A tryptophan on a strand of thermonuclease is the landmark of this binding site, which extends across neighbouring helices and loops to the end of the chain. Here we compare variants of a nanobody against it. All structures and effects come from computation, and none from experiment.

Target: MGDISKDNLYIFRAKCERVVDGDTIDVIIDFGFDVSAKRRVRILDVDTPERGQDNFKEATEFVKERVEGKELLLQTYKSDVFGRYLARIWYNNEDTGKVCLNDELLMSDLLKPNSKWNNMNNI

Starting nanobody: EVQLVESGGGLVQPGGSLRLSCAASGFKFRVLNMSWVRQAPGKGLEWVATIWILTEITDYVDSVKGRFTISRDNAKKSLYLQMNSLRAEDTAVYYCAALSLKGTRGYRHRYYRGQGTLVTVSS

Predicted structure:
């Protein structure tokens, strides 16, 4: 059992049912107490190409390779006006352990051309 | 070309403190996170702590929470582990590790680990 704090109240186990596109996935969220729900989740602070734009398919496949059909941890935030929950998404990679998909996308070259995140820091 | 060089290990009494450092250089790819992992005598590798570079989100193995603090100095390209209230079971070789995103298509994870620094906690 980790910390009990207000910062941890909205972290849920989920399974990715389908990847809609590079910043949107459909999940089944486990709320505990034998309660689950299907929800559409938007990846927080990530702005990937829309259908018809450069890199749309590439961003979609990037996300599919990592999360589709897999168990996730979601840290959720308020829903947007389209009924999608905003979330920070964590998945497990066999070689590297727990990975934040949001940061992984922000560090990729697959965001929209006008995204403020396109010039990522160097280490 | 990629180098992770740990320092700061040594002999310390139970209840004492040490600060580990890791100098990172030679990365030509985006770094997603940096971590400390350790290997106790006769044991396998154990993940200790991770910091995500962009968001600075941190996470710790339960056994070190409240005693260890991971941090990073972006300007110096250095990773730190402040270890307080040390216990005999913290005795291990501590390795600095980095996870990077490599490639121009089909982005792949690359994991780098240094040579380690020995921490011995004993009376």
């Amino acid at each position: 059992m980790g910390d009990i704090s207000k910062d941890n109240l909205y972290i849920f186990r989920a399974k990715c049912e389908r990847v809609v596109d590079g910043d949107t996935i459909d999940v089944i969220i486990d709320f505990g107490f034998d309660v689950s729900a299907k929800r559409r989740v938007r990846i927080l602070d990530v702005d990937t190409p829309e259908r018809g734009q450069d890199n749309f398919k590439e961003a979609t496949e990037f996300v599919k390779e990592r999360v589709e059909g897999k168990e996730l941890l979601l840290q959720t935030y308020k829903s947007d006006v389209f009924g999608r929950y905003l979330a920070r998404i964590w998945y497990n990679n066999e070689d590297t352990g727990k990975v934040c998909l949001n940061d992984e996308l922000l560090m990729s070259d697959l965001l929209k051309p006008n995204s403020k995140w396109n010039n990522m820091n160097n280490i | 070309e990629v180098q992770l060089v740990e320092s700061g290990g040594g002999l310390v009494q139970p209840g004492g403190s040490l600060r580990l450092s890791c100098a990172a250089s030679g990365f030509k790819f985006r770094v997603l996170n940096m971590s400390w992992v350790r290997q106790a005598p006769g044991k396998g590798l154990e993940w200790v702590a991770t910091i995500w570079i962009l968001t600075e989100i941190t996470d710790y193995v339960d056994s070190v929470k409240g005693r260890f603090t991971i941090s990073r100095d972006n300007a110096k390209k250095s990773l730190y582990l402040q270890m307080n209230s040390l216990r005999a079971e913290d005795t291990a070789v501590y390795y600095c590790a980095a996870l990077s995103l490599k490639g121009t298509r089909g982005y792949r994870h690359r994991y780098y680990r240094g040579q380690g620094t020995l921490v011995t906690v004993s009376s």

Numbering runs sequentially along each chain, without an antibody scheme. Every mutation is in the binder and is made on the reference, the best design so far, which is initially the starting nanobody.

## Design 1

Problem: What does W52R+H109Y, in CDR2 and CDR3, do?

Solution: Computed binding goes down sharply. In the reference, binder W52 lies against target W90, V99, C100 and D103, while binder H109 hydrogen-bonds to target E104. The variant has no reliable placement, and neither mutation can be blamed alone.

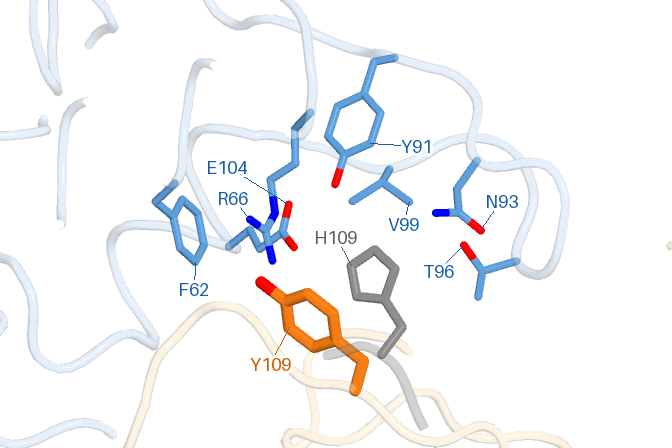
H109Y overlaid on the reference pose near target V99 and E104, with the old side chain gray, the new one orange and target residues blue. Throughout, dashed lines are the polar contacts of just the one model drawn; a bond that most other predictions lack is treated as absent in the text.

## Design 2

Problem: How does L32I+Y107W, in CDR1 and CDR3, fare?

Solution: It underperforms in silico. Binder L32 touches target E104 and M107, and binder Y107 meets target F62 while hydrogen-bonding to target R66 and D109. Altered branching or a larger ring may fit poorly, but the new contacts are uncertain.

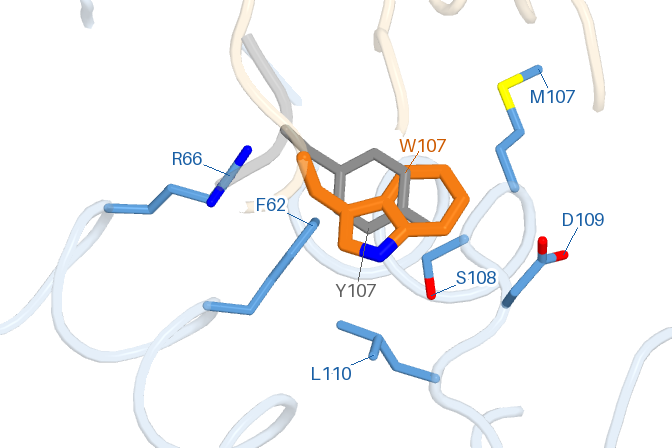
Y107W with target F62, R66, D109 and L110.

## Design 3

Problem: What follows from R30H in CDR1?

Solution: It is predicted to impair binding. The arginine forms a salt bridge with target D109 and a hydrogen bond to the backbone of target M107. Histidine, shorter and mostly neutral, probably cannot replace it, although its position is unresolved.

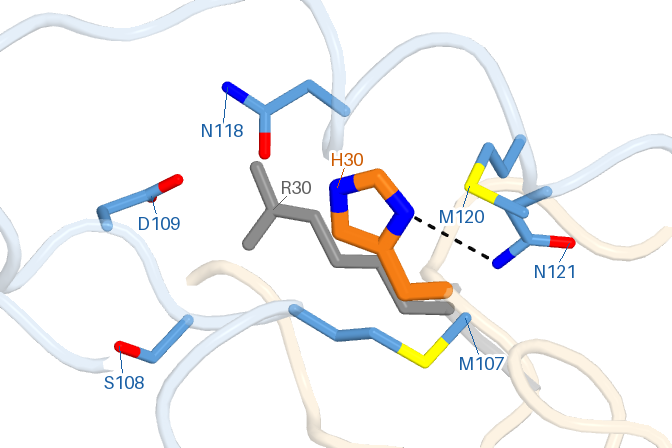
R30H with target M107, D109 and M120.

## Design 4

Problem: What is the effect of L99F in CDR3?

Solution: It is predicted to be severely damaging. The leucine rests against target T96. No dependable model of the variant complex emerges, perhaps because a rigid ring cannot fit there.

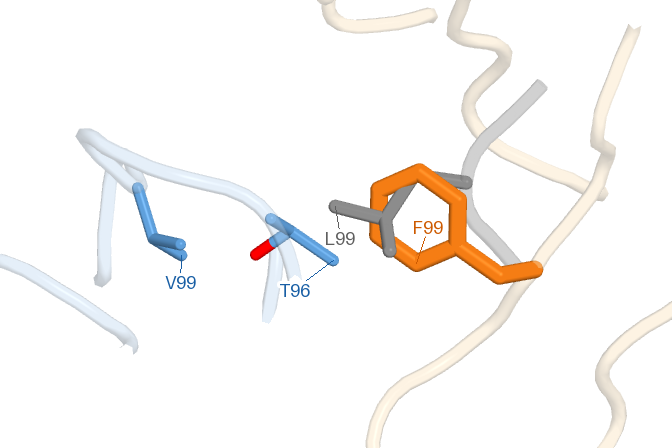
L99F with target T96 and V99.

## Design 5

Problem: How does G103R, in CDR3, compare?

Solution: Computed binding goes up. Glycine makes no lasting contact, whereas arginine forms a salt bridge with D109 in a target loop, the likely source of the gain. Binder R30 also gains a hydrogen bond to the backbone of target M120, while binder H109 leaves target N93. G103R is carried forward in the new reference.

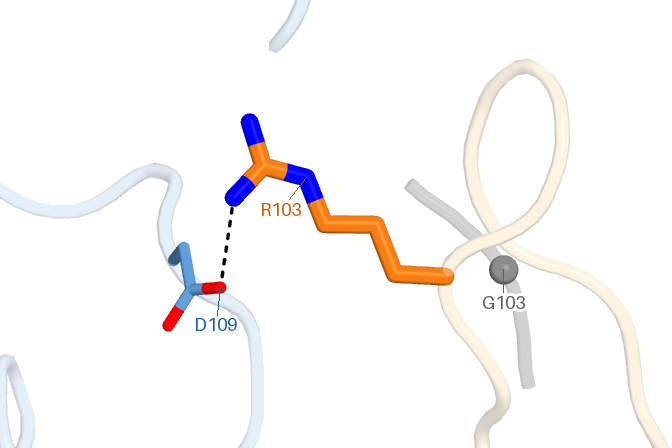
G103R with target D109.

## Design 6

Problem: What does L99F do with G103R present?

Solution: Computed binding again drops steeply. The leucine's contact with target T96 gives way to an uncertain pose, so the added arginine does not offset this mutation.

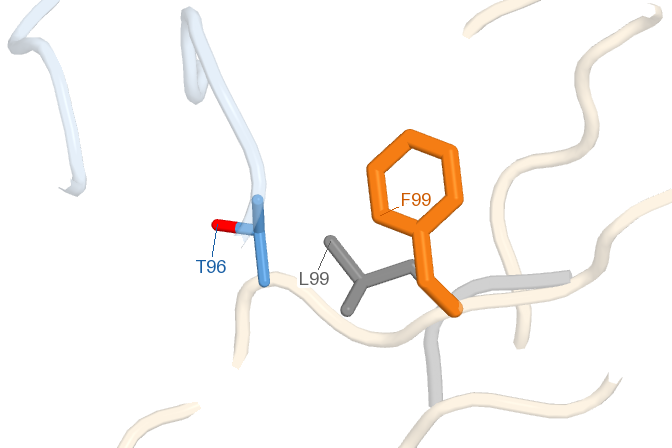
L99F overlaid on the reference pose, with target T96.

## Design 7

Problem: What happens with L101E in CDR3?

Solution: The design is expected to be a much weaker binder. The leucine nestles against target F62, M107 and S108. Burying a charge on this largely nonpolar patch is plausibly costly, though the glutamate cannot be placed reliably.

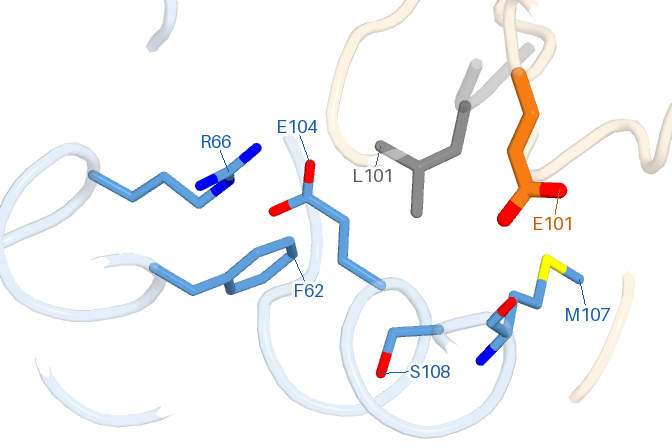
L101E with target F62, E104, M107 and S108.

## Design 8

Problem: Where does L54Q+Y107L, in CDR2 and CDR3, rank?

Solution: It underperforms badly in silico. Binder L54 touches hydrophobic target L106 and W117, which may suit glutamine poorly. Replacing binder Y107 removes a ring and hydroxyl from beside target F62 and D109. The pose is uncertain, and either change could be responsible.

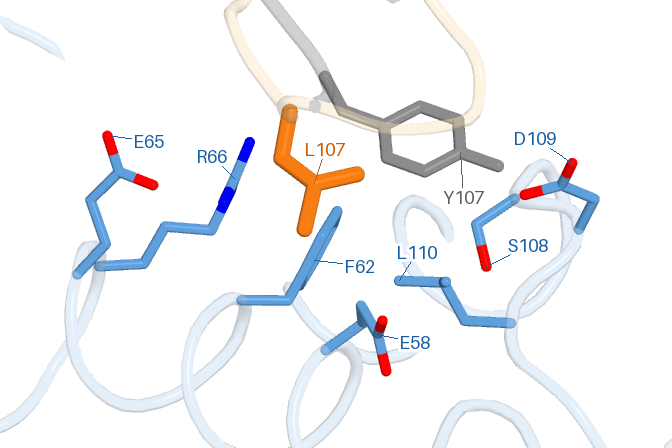
Y107L with target F62, R66, D109 and L110.

## Design 9

Problem: What does the CDR3 pair L99G+Y107R do?

Solution: It is predicted to impair binding greatly. Glycine removes the side chain that meets target T96, and arginine would put positive charge near target R66. Both could contribute, but there is no trustworthy structure to check.

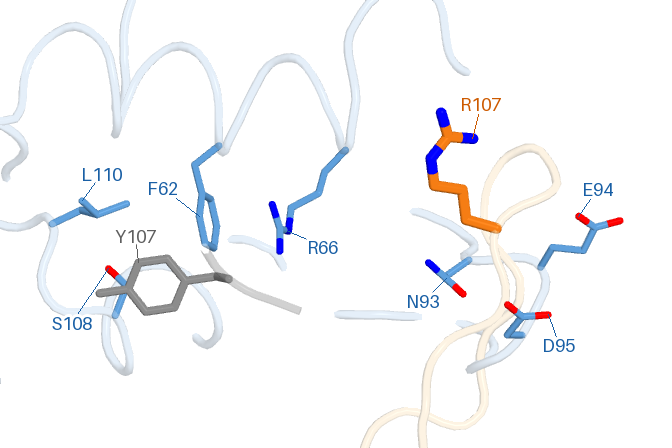
Y107R overlaid on the reference pose, with target F62, R66 and L110.

## Design 10

Problem: How does L32R+L99Y, in CDR1 and CDR3, perform?

Solution: Computed binding falls far below the reference. Binder L32 sits against helical target E104 and M107, and binder L99 against target T96. The larger replacements may crowd these spots, although their contacts remain undetermined.

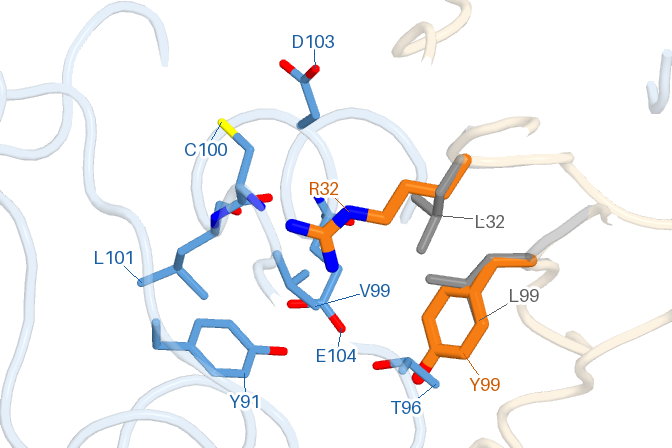
L32R+L99Y overlaid on the reference pose, with target T96, V99, D103 and E104.

## Design 11

Problem: What comes of W52E in CDR2?

Solution: It is predicted to improve binding greatly. Tryptophan's broad contact with target W90, V99, C100 and D103 is exchanged for a hydrogen bond to W90. Binder L32, N33 and M34 gain contacts with target D103, T96 and I123 respectively, while binder R30 and T55 lose hydrogen bonds to target M120 and D103.

A smaller acceptor may let the nanobody seat better. Yet it lies near the like charge of target D103, so the contacts only partly explain the gain. W52E joins G103R in the reference.

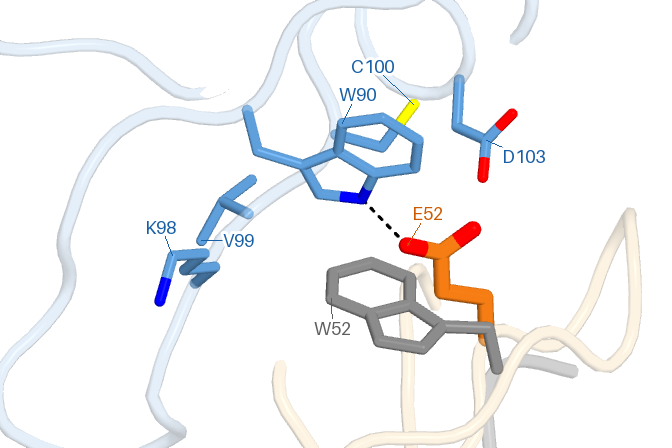
W52E with target W90, V99, C100 and D103.

## Design 12

Problem: What does E56G, in CDR2, do?

Solution: It is predicted to be tolerated, without benefit. Neither residue steadily touches the target, which probably explains the tie despite shifts elsewhere, such as binder I53 leaving target I123. The reference keeps E56.

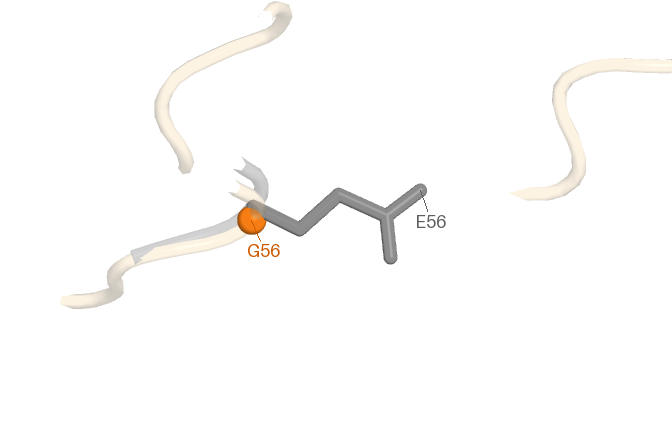
E56G, with no target residue close enough to draw.

## Design 13

Problem: How does L101M, in CDR3, fare?

Solution: Computed binding is about level. The leucine now touches target M107, and methionine also reaches target F62, E104 and S108. Binder N33 and I53 lose contacts, possibly cancelling any gain. Both nonpolar side chains seem to fit, and the reference retains leucine.

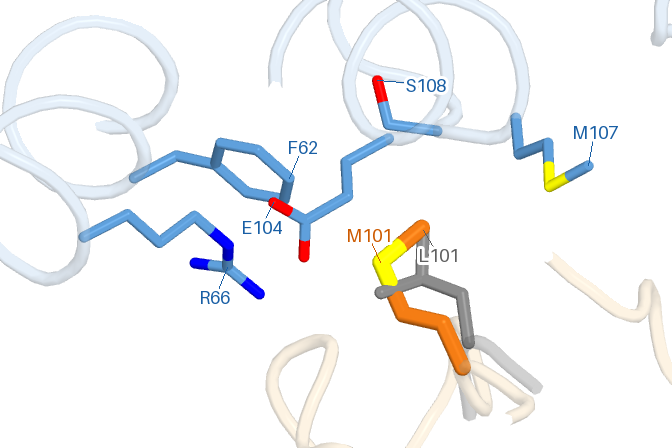
L101M with target F62, E104, M107 and S108.

## Design 14

Problem: What follows from V31M in CDR1?

Solution: It roughly matches the reference in silico and is not kept. Valine only grazes target M107, M120 and N122, and methionine only brushes target M107 and I123. So peripheral a side chain probably contributes little.

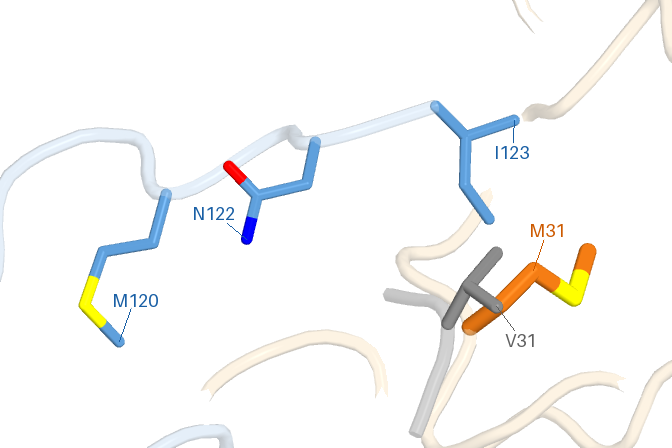
V31M with target M120, N122 and I123.

## Design 15

Problem: What is the effect of F29D+K102S, in CDR1 and CDR3?

Solution: It outperforms the reference in silico. Binder F29 hardly reaches target N122, whereas D29 makes a backbone hydrogen bond with it. Neither lysine nor serine at binder position 102 has a lasting contact, and binder M34, L54 and R103 lose some packing. The new bond may help, but neither mutation is tested alone. Both enter the reference.

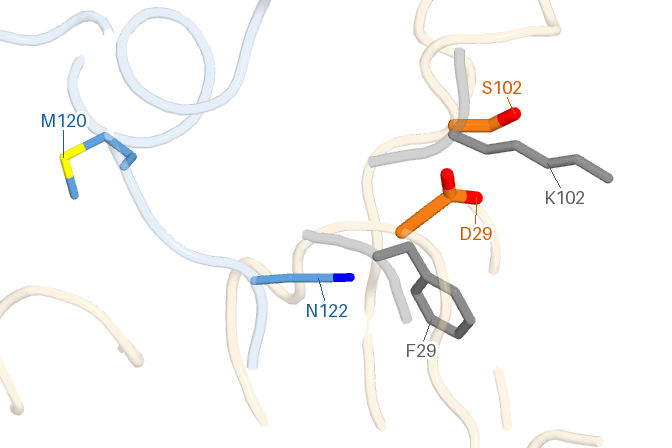
F29D+K102S with target M120 and N122.

## Design 16

Problem: How does L101N+H109E, both in CDR3, compare?

Solution: It is predicted to be highly damaging. Binder L101 contacts target E104 and M107, and binder H109 hydrogen-bonds to target Y91 and E104. The new arrangement is unresolved, but lost nonpolar contact and repulsion from target E104 are plausible causes.

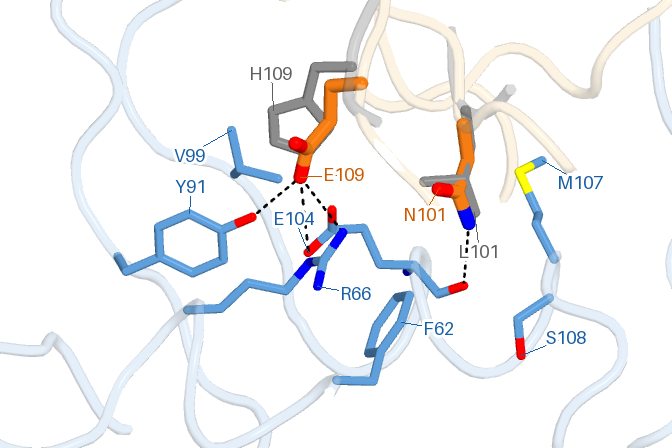
L101N+H109E with target Y91, V99, E104 and M107.

## Design 17

Problem: What does R30K+D59E, in CDR1 and CDR2, do?

Solution: Computed binding hardly changes. Lysine stays against target M107 and N122 but lacks arginine's hydrogen bonds to the target backbone. Glutamate preserves the salt bridge with target K98 and adds a hydrogen bond to its backbone. The effects may be small or may cancel, and neither mutation is kept.

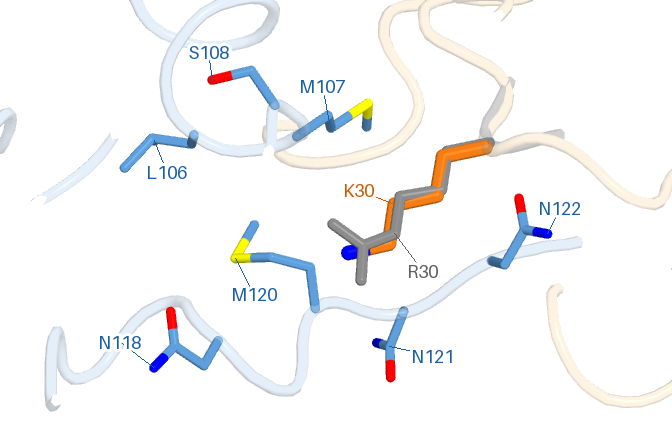
R30K with target M107, M120 and N122.

## Design 18

Problem: What happens with T50V in CDR2?

Solution: The design is expected to be a weaker binder. Threonine hydrogen-bonds to the backbone of target T96, which valine merely skims. As the two are similar in size, the missing hydroxyl is the likely cause.

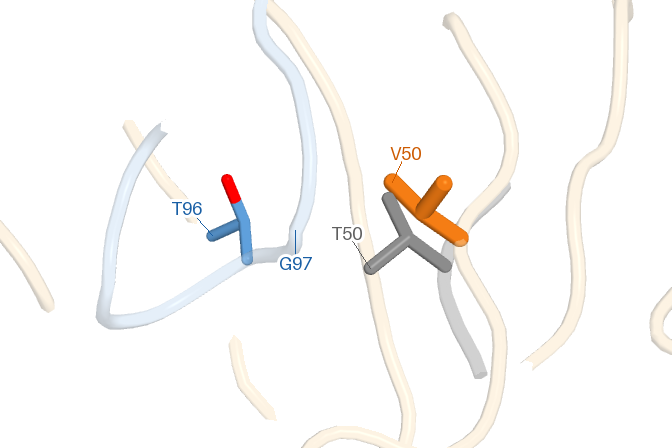
T50V with target T96 and G97.

## What the target wants

The best design is design 15, which carries F29D+W52E+K102S+G103R and far outperforms the start in silico.

Final nanobody: EVQLVESGGGLVQPGGSLRLSCAASGFKDRVLNMSWVRQAPGKGLEWVATIEILTEITDYVDSVKGRFTISRDNAKKSLYLQMNSLRAEDTAVYYCAALSLSRTRGYRHRYYRGQGTLVTVSS

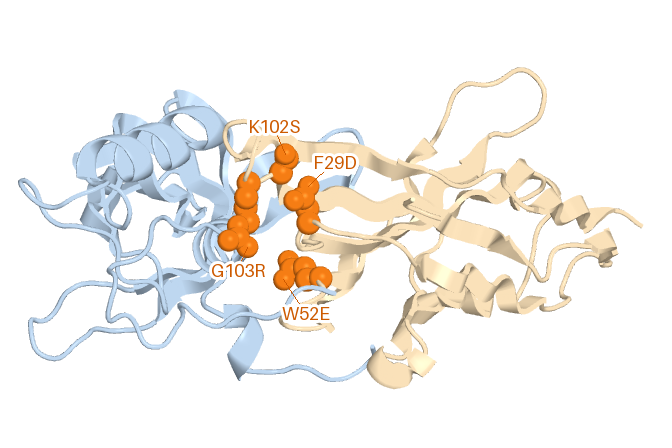
The final complex, with the target pale blue, the binder pale orange and side chains that differ from the start as orange spheres.

The predictions favor nonpolar side chains against the target's helices: leucine at binder positions 32 and 54, leucine or methionine at 101, and tyrosine at 107. The evidence for 32, 54 and 107 comes only from paired mutations. Beside target T96, they favor leucine at binder position 99 and a threonine hydroxyl at 50.

Around this core, they favor polar partners: binder E52 for target W90, binder R103 for target D109, and an acid at binder position 59 for target K98. Arginine or lysine suits binder position 30, and paired mutations support keeping binder H109 and combining D29 with S102.

The predictions argue against an aromatic ring at binder position 99, a negative charge at 101, histidine at 30 and removal of the hydroxyl at 50.